Side-chain swaps in an antibody Fv against a bacterial YdhG-like protein

The target was a bacterial YdhG-like domain-containing protein, possibly just one domain of it. The site combined strand residues, including E37, K39, W44, Y50 and M82, with loop residues such as L40, G47, D65, K78, R80 and L81. All structures and outcomes here were computed, and none was measured.

Target sequence: MERAVREYLADLPSPQKEICRKVRKIILDALPGTAEEFKLGVPWYDGRFYIVGLKDHVNVGFCIDGLTRKELAEFEGKGRLMRHIKIHALREIDHDKLVKLVQ

Starting Fv: VH: QVQLQQSGAELVRPGTSVKISCKASGYTFTSYWIGWVKQRPGHGLEWIGDISMNSGKTNYNEKFKGKATLTADTSSSTAYMQLSSLTSEDSAVYFCATVQFGLGYWGQGTTLTVSS VL: DIQMTQSSSSFSVSLGDRTTITCKASEDIDDDYAWFQQKPGNAPRLLISGNIGRQTGVPSRFSGSGSGKDYTLSITSLQTEDVATYYCQQYFNTPITFGGGTKLEIK

Structure prediction before any mutation:
């Protein structure tokens, strides 16, 4: 774990801290060998996925460049390059959906 | 550690063309787009367009179609912007920047002066 | 095209005071906003993005808030290094557009 990522996660309030740590584990387990970097103020995975703790939720962000309209239906937001899903509590983490979205 | 290095200042005559470069280093995003912005005193910041460094696909602000042409050399990680039929209205500082959401990391700027 | 309007072109503020800079979008941009700081002779610097928050190296006295069409950059405990021009940006839709800028000065 890069030092900047460790410090970022440690500084998050609950429940964002616990949510981010669980999502991080799911991403790393689903994508062995994933590069983890701290860029644009948040952790990134393969330069394609990010995690951020916000005021009352966590966003898991996804690069959507090259995805079909059907694939885009799984995401929130309306960005042309990046979209996300929102997670407000640990119980909202859908392991299988996250694994599917990181494909 | 992402760095964008732009080519140097240009002084050119009206009616000519100029090509400004933007070389990226330390870039590890899989969605690799470079955007271009014009800044003139009194006119703020104007997005010109952006280009995929992976595919070469472009998006242009309609205002700059016909004025700006964006290209990319993926082997050298360099984006280019050509400005044609230059007038005094094209005198400005031009920035390149990474695009992930909106603009992220910025180059240092290239000053273009169009003078008769 | 989505217009971004910053209602004030300049502020004079005392050191250590709080100030806010507002930006209004012509339509709902769903938190797809950013704030940039620019000092003379330099490129703009990303401070805050609605989808990823405050950037590395940006002091905690900077914060962004808002929703829908109305967005605010807040600077508490103003420092001398905060003298700059501040721009909002929407990235909800193309063309990407910016506010006209707000110049922050020390009284």
């Amino acid at each position: 774990m890069e030092r900047a990522v460790r410090e970022y996660l440690a500084d998050l309030p609950s429940p964002q801290k616990e949510i981010c740590r669980k999502v991080r584990k799911i991403i790393l387990d689903a994508l062995p060998g994933t590069a983890e970097e701290f860029k644009l103020g948040v952790p990134w995975y393969d330069g394609r996925f990010y995690i951020v703790g916000l005021k009352d939720h966590v966003n898991v962000g996804f690069c959507i460049d090259g995805l079909t309209r059907k694939e885009l239906a799984e995401f929130e937001g309306k960005g042309r390059l990046m979209r996300h899903i929102k997670i407000h509590a640990l119980r909202e983490i859908d392991h299988d959906k996250l694994v599917k979205l990181v494909q | 550690q992402v760095q964008l290095q732009q080519s140097g200042a240009e002084l050119v005559r009206p009616g000519t063309s100029v090509k400004i470069s933007c070389k990226a280093s330390g870039y590890t995003f899989t969605s690799y787009w470079i955007g271009w912005v014009k800044q003139r005193p009194g006119h703020g910041l104007e997005w010109i367009g952006d280009i995929s460094m992976n595919s070469g696909k472009t998006n242009y602000n309609e205002k700059f179609k016909g004025k700006a042409t964006l290209t990319a050399d993926t082997s050298s990680s360099t984006a280019y912007m050509q400005l044609s039929s230059l007038t005094s209205e094209d005198s400005a500082v031009y920035f390149c920047a990474t695009v992930q959401f909106g603009l992220g990391y910025w180059g240092q700027g290239t000053t273009l002066t169009v003078s008769s | 095209d989505i217009q971004m309007t910053q209602s004030s072109s300049s502020f004079s503020v005392s050191l250590g005071d709080r100030t806010t800079i507002t930006c209004k979008a012509s339509e709902d941009i769903d938190d797809d906003y950013a704030w940039f700081q620019q000092k003379p002779g330099n490129a703009p610097r990303l401070l805050i993005s609605g989808n990823i928050g405050r950037q590395t190296g940006v002091p905690s006295r900077f914060s962004g808030s808002g929703s829908g069409k109305d967005y605010t950059l807040s600077i508490t405990s103003l420092q001398t290094e905060d003298v700059a021009t501040y721009y909002c940006q929407q990235y909800f839709n193309t063309p990407i557009t910016f506010g006209g800028g707000t110049k922050l000065e020390i009284k």

Numbering runs sequentially along each chain, without an antibody scheme. Binder residues are marked heavy or light, and the parent means the best design at that point.

The first mutant, heavy F29->L/heavy Q100->G/light F92->Y, sent predicted affinity sharply down. In the parent, heavy F29 lay against target K39, L40 and W44, heavy Q100 against target L40, and light F92 against target K78. The smaller heavy-chain residues may have left gaps, but the mutant could not be placed reliably.

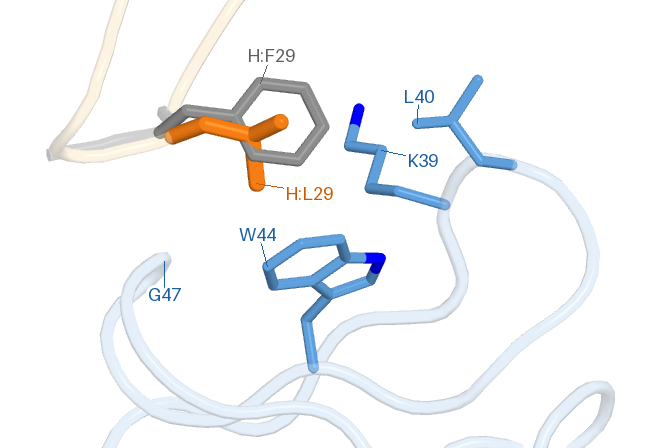
Heavy F29->L near target K39, L40, W44 and G47, with the old side chain gray, the new one orange and the target blue. Dashes in these pictures mark polar contacts in a single prediction; some don't hold up in repeat predictions, and the text doesn't count them.

With heavy W33->V/light D30->L/light F92->Y, predicted affinity fell. Heavy W33 had hydrogen-bonded to target D65 and covered L81, whereas light D30 had no stable partner. Valine's side chain cannot donate that bond, a plausible cost, though the new binding mode was uncertain.

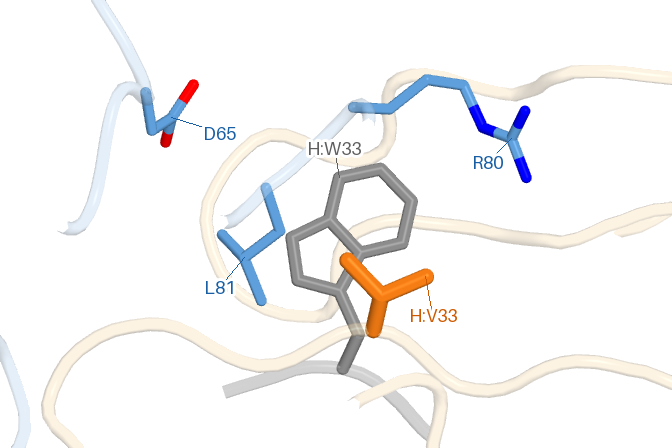
Heavy W33->V beside target D65, R80 and L81.

Heavy F29->L/heavy F101->N/light I52->P produced a steep predicted fall. Heavy F101 in CDR-H3 had rested on target W44, Y50 and M82, and light I52 in CDR-L2 on target Y50. No dependable complex emerged, but asparagine and proline probably covered this greasy patch poorly.

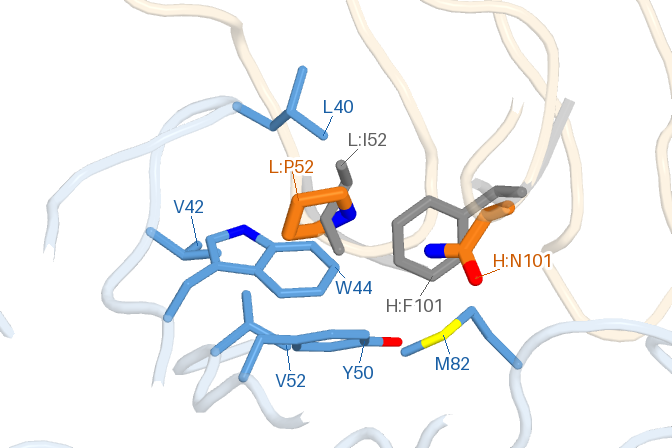
Light I52->P and heavy F101->N among target L40, V42, W44, Y50, V52 and M82.

Predicted affinity also dropped far for heavy D50->G/heavy G104->L/light I96->Q. The swaps removed the acid that paired heavy D50 with target R80 and added bulk at heavy 104, which had only grazed target L40. Light I96 had no lasting contact. Without a trustworthy structure, lost charge and crowding both remained possible causes.

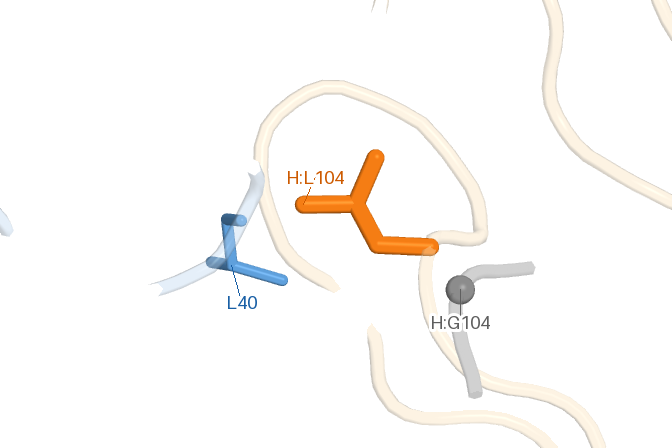
Heavy G104->L next to target L40.

Heavy S52->N/heavy F101->D/light F92->L lowered predicted affinity. Heavy S52 had not engaged the target, but aspartate at heavy 101 brought a charge to the position facing target W44 and M82. Burying it would likely be costly, although the mutant's placement was unresolved.

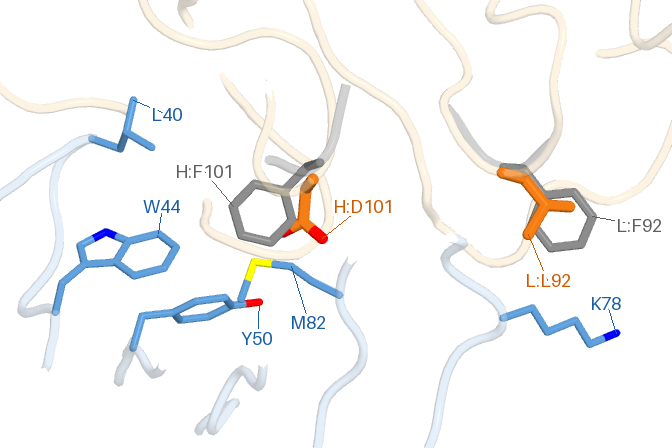
Heavy F101->D and light F92->L with target L40, W44, Y50, K78 and M82.

For heavy F29->Q/heavy Q100->I/light I52->W, the predicted loss was large. All three positions had touched the target around L40 and Y50. The missing ring at heavy 29 or the bulky indole at light 52 could have spoiled the fit, and no convincing arrangement was found.

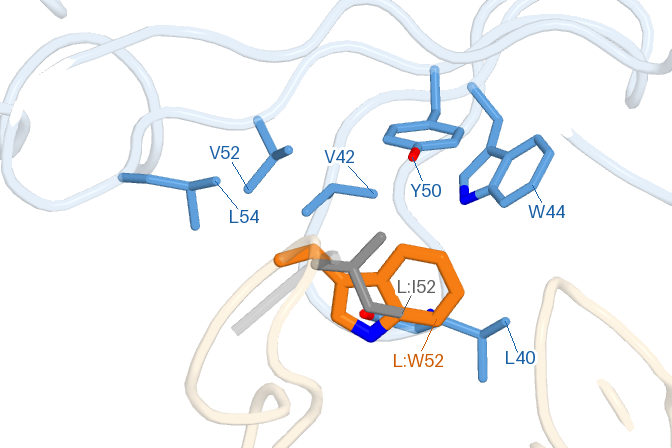
Light I52->W amid target L40, V42, W44, Y50, V52 and L54.

Heavy T28->P/heavy Y105->S/light I52->T cut predicted affinity heavily. Heavy T28 had hydrogen-bonded to target E37 and K39, which proline cannot do. Heavy Y105 had leaned on target L40 and bonded to its backbone, probably beyond serine's reach. The mutant's own contacts could not be trusted.

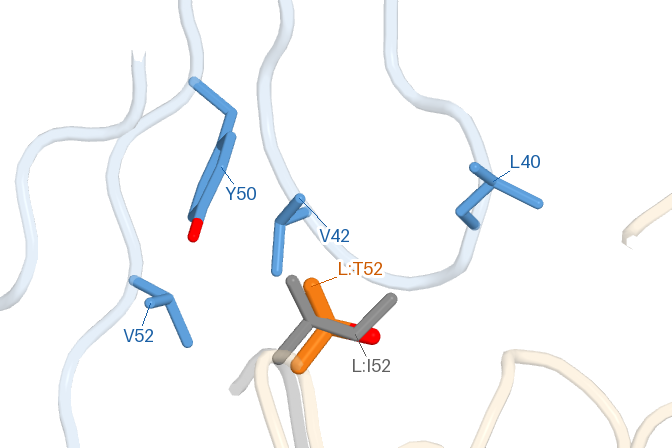
Light I52->T facing target L40, V42, Y50 and V52.

A large predicted fall came with light G53->A/light F92->E/light T94->Y. Light G53 and T94 had only brushed target L54 and R80, respectively. Glutamate near target K78 might look attractive, but this combination had no clear binding mode, and the old contacts did not explain why.

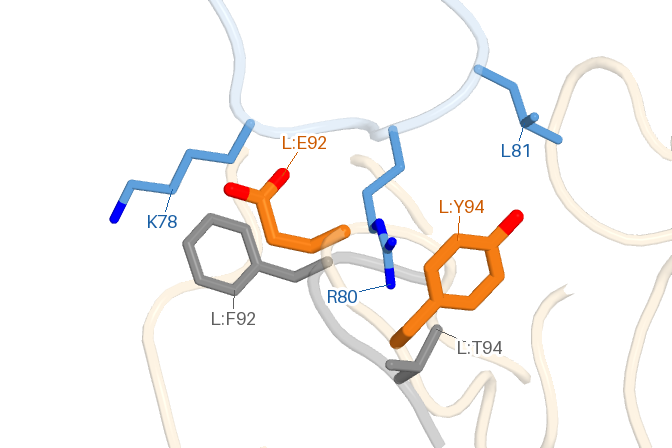
Light F92->E and light T94->Y near target K78, R80 and L81.

Predicted affinity declined with heavy T30->A/heavy S31->R/heavy F101->V. Heavy T30 had bonded to the backbone of target G47 and touched R48, while heavy S31 skimmed target C63, D65 and L81. Losing the threonine hydroxyl or squeezing in arginine may have hurt, but the complex was too uncertain to say.

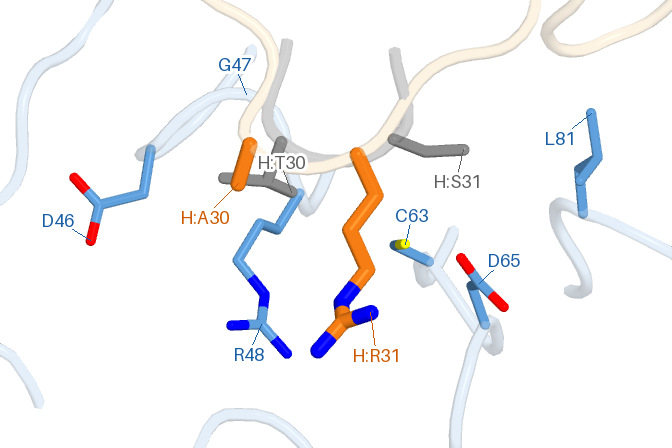
Heavy T30->A and heavy S31->R with target D46, G47, R48, C63, D65 and L81.

Heavy S31->G/heavy S55->R/light F92->Q raised predicted affinity and became the parent. Heavy 55 in CDR-H2, previously without a partner, now formed a salt bridge with target D65. Light Q92 still lay along target K78, and heavy G31 just grazed target C63. Elsewhere, light D30 paired with target K78 and heavy Q100 reached target W44, while heavy F29 left target L40 and CDR-H1 lost some hydrogen bonds. The new charge pairs were a plausible source of the gain, though no swap was isolated.

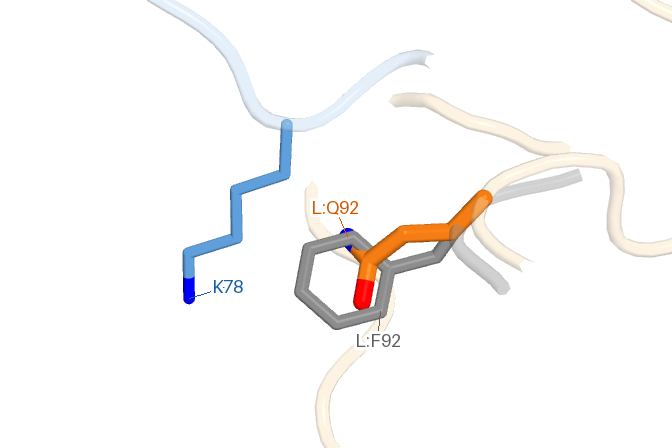
Light F92->Q beside target K78.

On that parent, heavy F29->V alone made predicted affinity plunge. The ring had contacted target K39, W44 and G47, and the valine version had no reliable placement. Leucine and glutamine had also appeared only in losing mutants, suggesting that phenylalanine's size or shape mattered here.

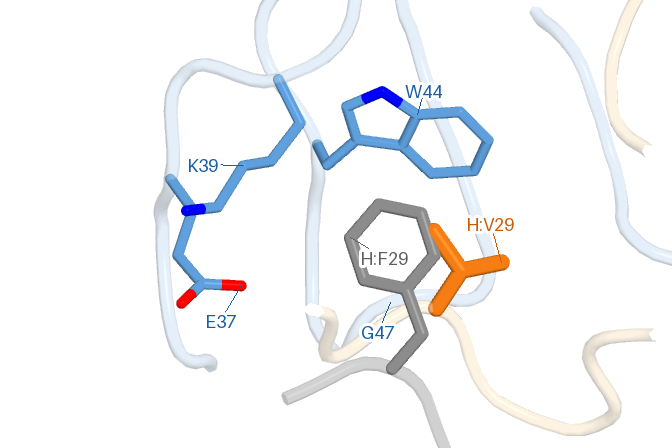
Heavy F29->V near target E37, K39, W44 and G47.

Heavy R55->L/light I52->W/light I96->N likewise fell far in predicted affinity. It gave up the arginine that bridged to target D65 and put tryptophan where light I52 had nestled among target L40, V42 and Y50. Either could explain why no credible complex formed in the model.

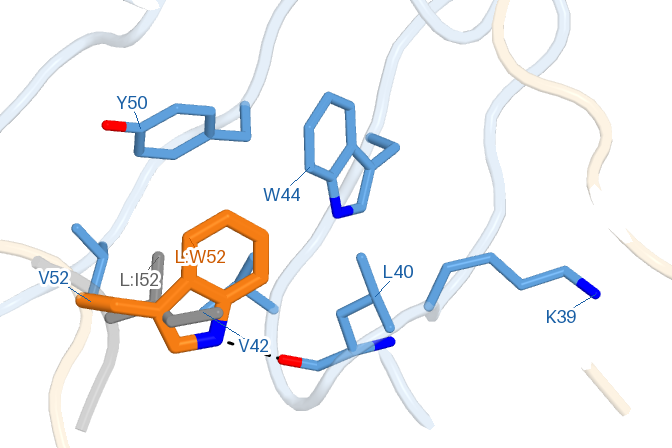
Light I52->W with target K39, L40, V42, W44, Y50 and V52.

With heavy W33->Y/heavy F101->V/light I52->L, predicted affinity rose, and all three swaps were carried forward. Heavy Y33 kept the hydrogen bond to target D65 and the contact with L81. Heavy V101 held target W44 and M82 but not Y50, which light L52 still covered along with L40. Light Q92 gained a backbone-to-backbone bond with target R80, while light D30 lost its salt bridge. Valine at heavy 101 had earlier been part of a loser, so its effect could not be separated from its companions'.

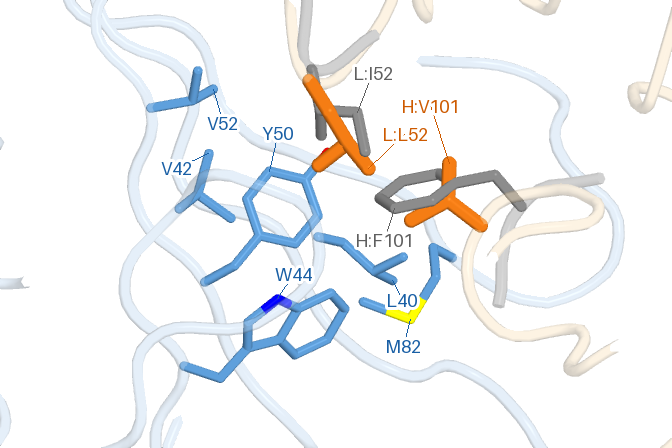
Light I52->L and heavy F101->V among target L40, V42, W44, Y50, V52 and M82.

The single swap heavy Y32->D lifted predicted affinity again, giving a new parent. The tyrosine had made no consistent contact, and the aspartate only skirted target K39, so any direct attraction was probably loose. CDR-H1 seemed to resettle: heavy Y27 met target K39, and heavy T28 gained a backbone bond to target E37 and touched G47. Heavy F29 came away from target K39 and W44, so those contacts were apparently dispensable here.

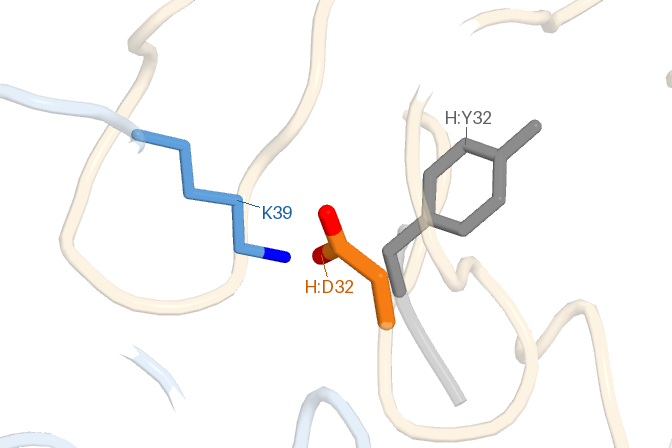
Heavy Y32->D near target K39.

Light T94->I left predicted affinity essentially unchanged, and the parent stayed. Both β-branched side chains sat against target R80, suggesting that the hydroxyl added little.

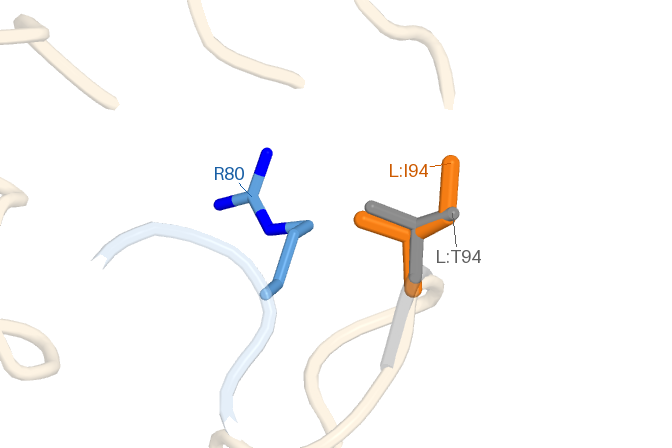
Light T94->I against target R80.

Heavy Y27->I/heavy Y105->L/light I96->F brought predicted affinity down steeply. Heavy 27 lost target K39, and heavy 105 lost target K39, L40 and the bond to the L40 backbone. Light F96 hardly reached target R80, much like isoleucine. New contacts, including a salt bridge from light D31 to target K86, apparently could not replace the tyrosines and the backbone bonds lost at heavy T28 and light Q92.

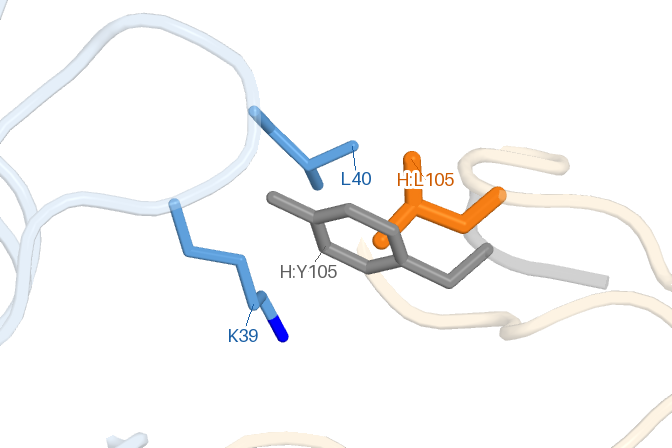
Heavy Y105->L beside target K39 and L40.

The best design was therefore the heavy Y32->D mutant, with a confidently modelled interface and predicted affinity far above the start. In all, it carried heavy S31->G/Y32->D/W33->Y/S55->R/F101->V and light I52->L/F92->Q.

Final Fv: VH: QVQLQQSGAELVRPGTSVKISCKASGYTFTGDYIGWVKQRPGHGLEWIGDISMNRGKTNYNEKFKGKATLTADTSSSTAYMQLSSLTSEDSAVYFCATVQVGLGYWGQGTTLTVSS VL: DIQMTQSSSSFSVSLGDRTTITCKASEDIDDDYAWFQQKPGNAPRLLISGNLGRQTGVPSRFSGSGSGKDYTLSITSLQTEDVATYYCQQYQNTPITFGGGTKLEIK

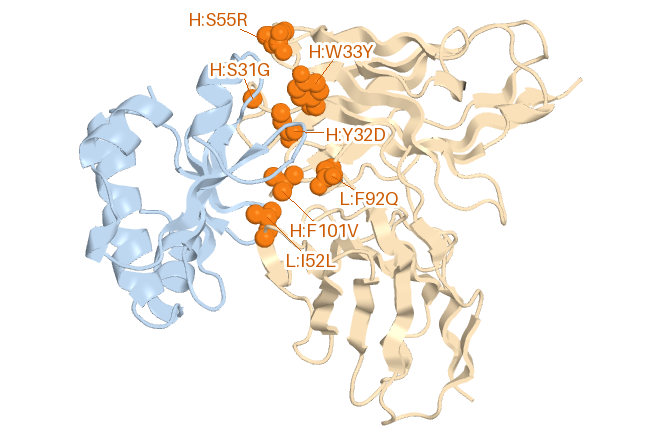
The whole final complex, with the target pale blue, the binder pale orange and side chains differing from the start as orange spheres.

The predictions favored a hydrophobic center with polar partners around it, though most evidence came from combined swaps. Target L40, V42, W44, Y50 and M82 suited a medium aliphatic residue at light 52, a nonpolar one at heavy 101 and glutamine at heavy 100. Target K39 and L40 were served by tyrosines at heavy 27 and 105, with heavy Y105 and light Q55 bonding to the L40 backbone, and heavy T28 held target E37.

Target D65 favored an aromatic hydrogen-bond donor at heavy 33 and arginine at heavy 55. Target R80 paired with heavy D50, and light Q92 spanned target K78 and R80. Aspartate beat tyrosine at heavy 32, while light 94 accepted threonine or isoleucine. The predictions argued against replacing heavy F29 or Y105, removing the charge pairs, putting asparagine or aspartate at heavy 101, or using tryptophan, proline or threonine at light 52.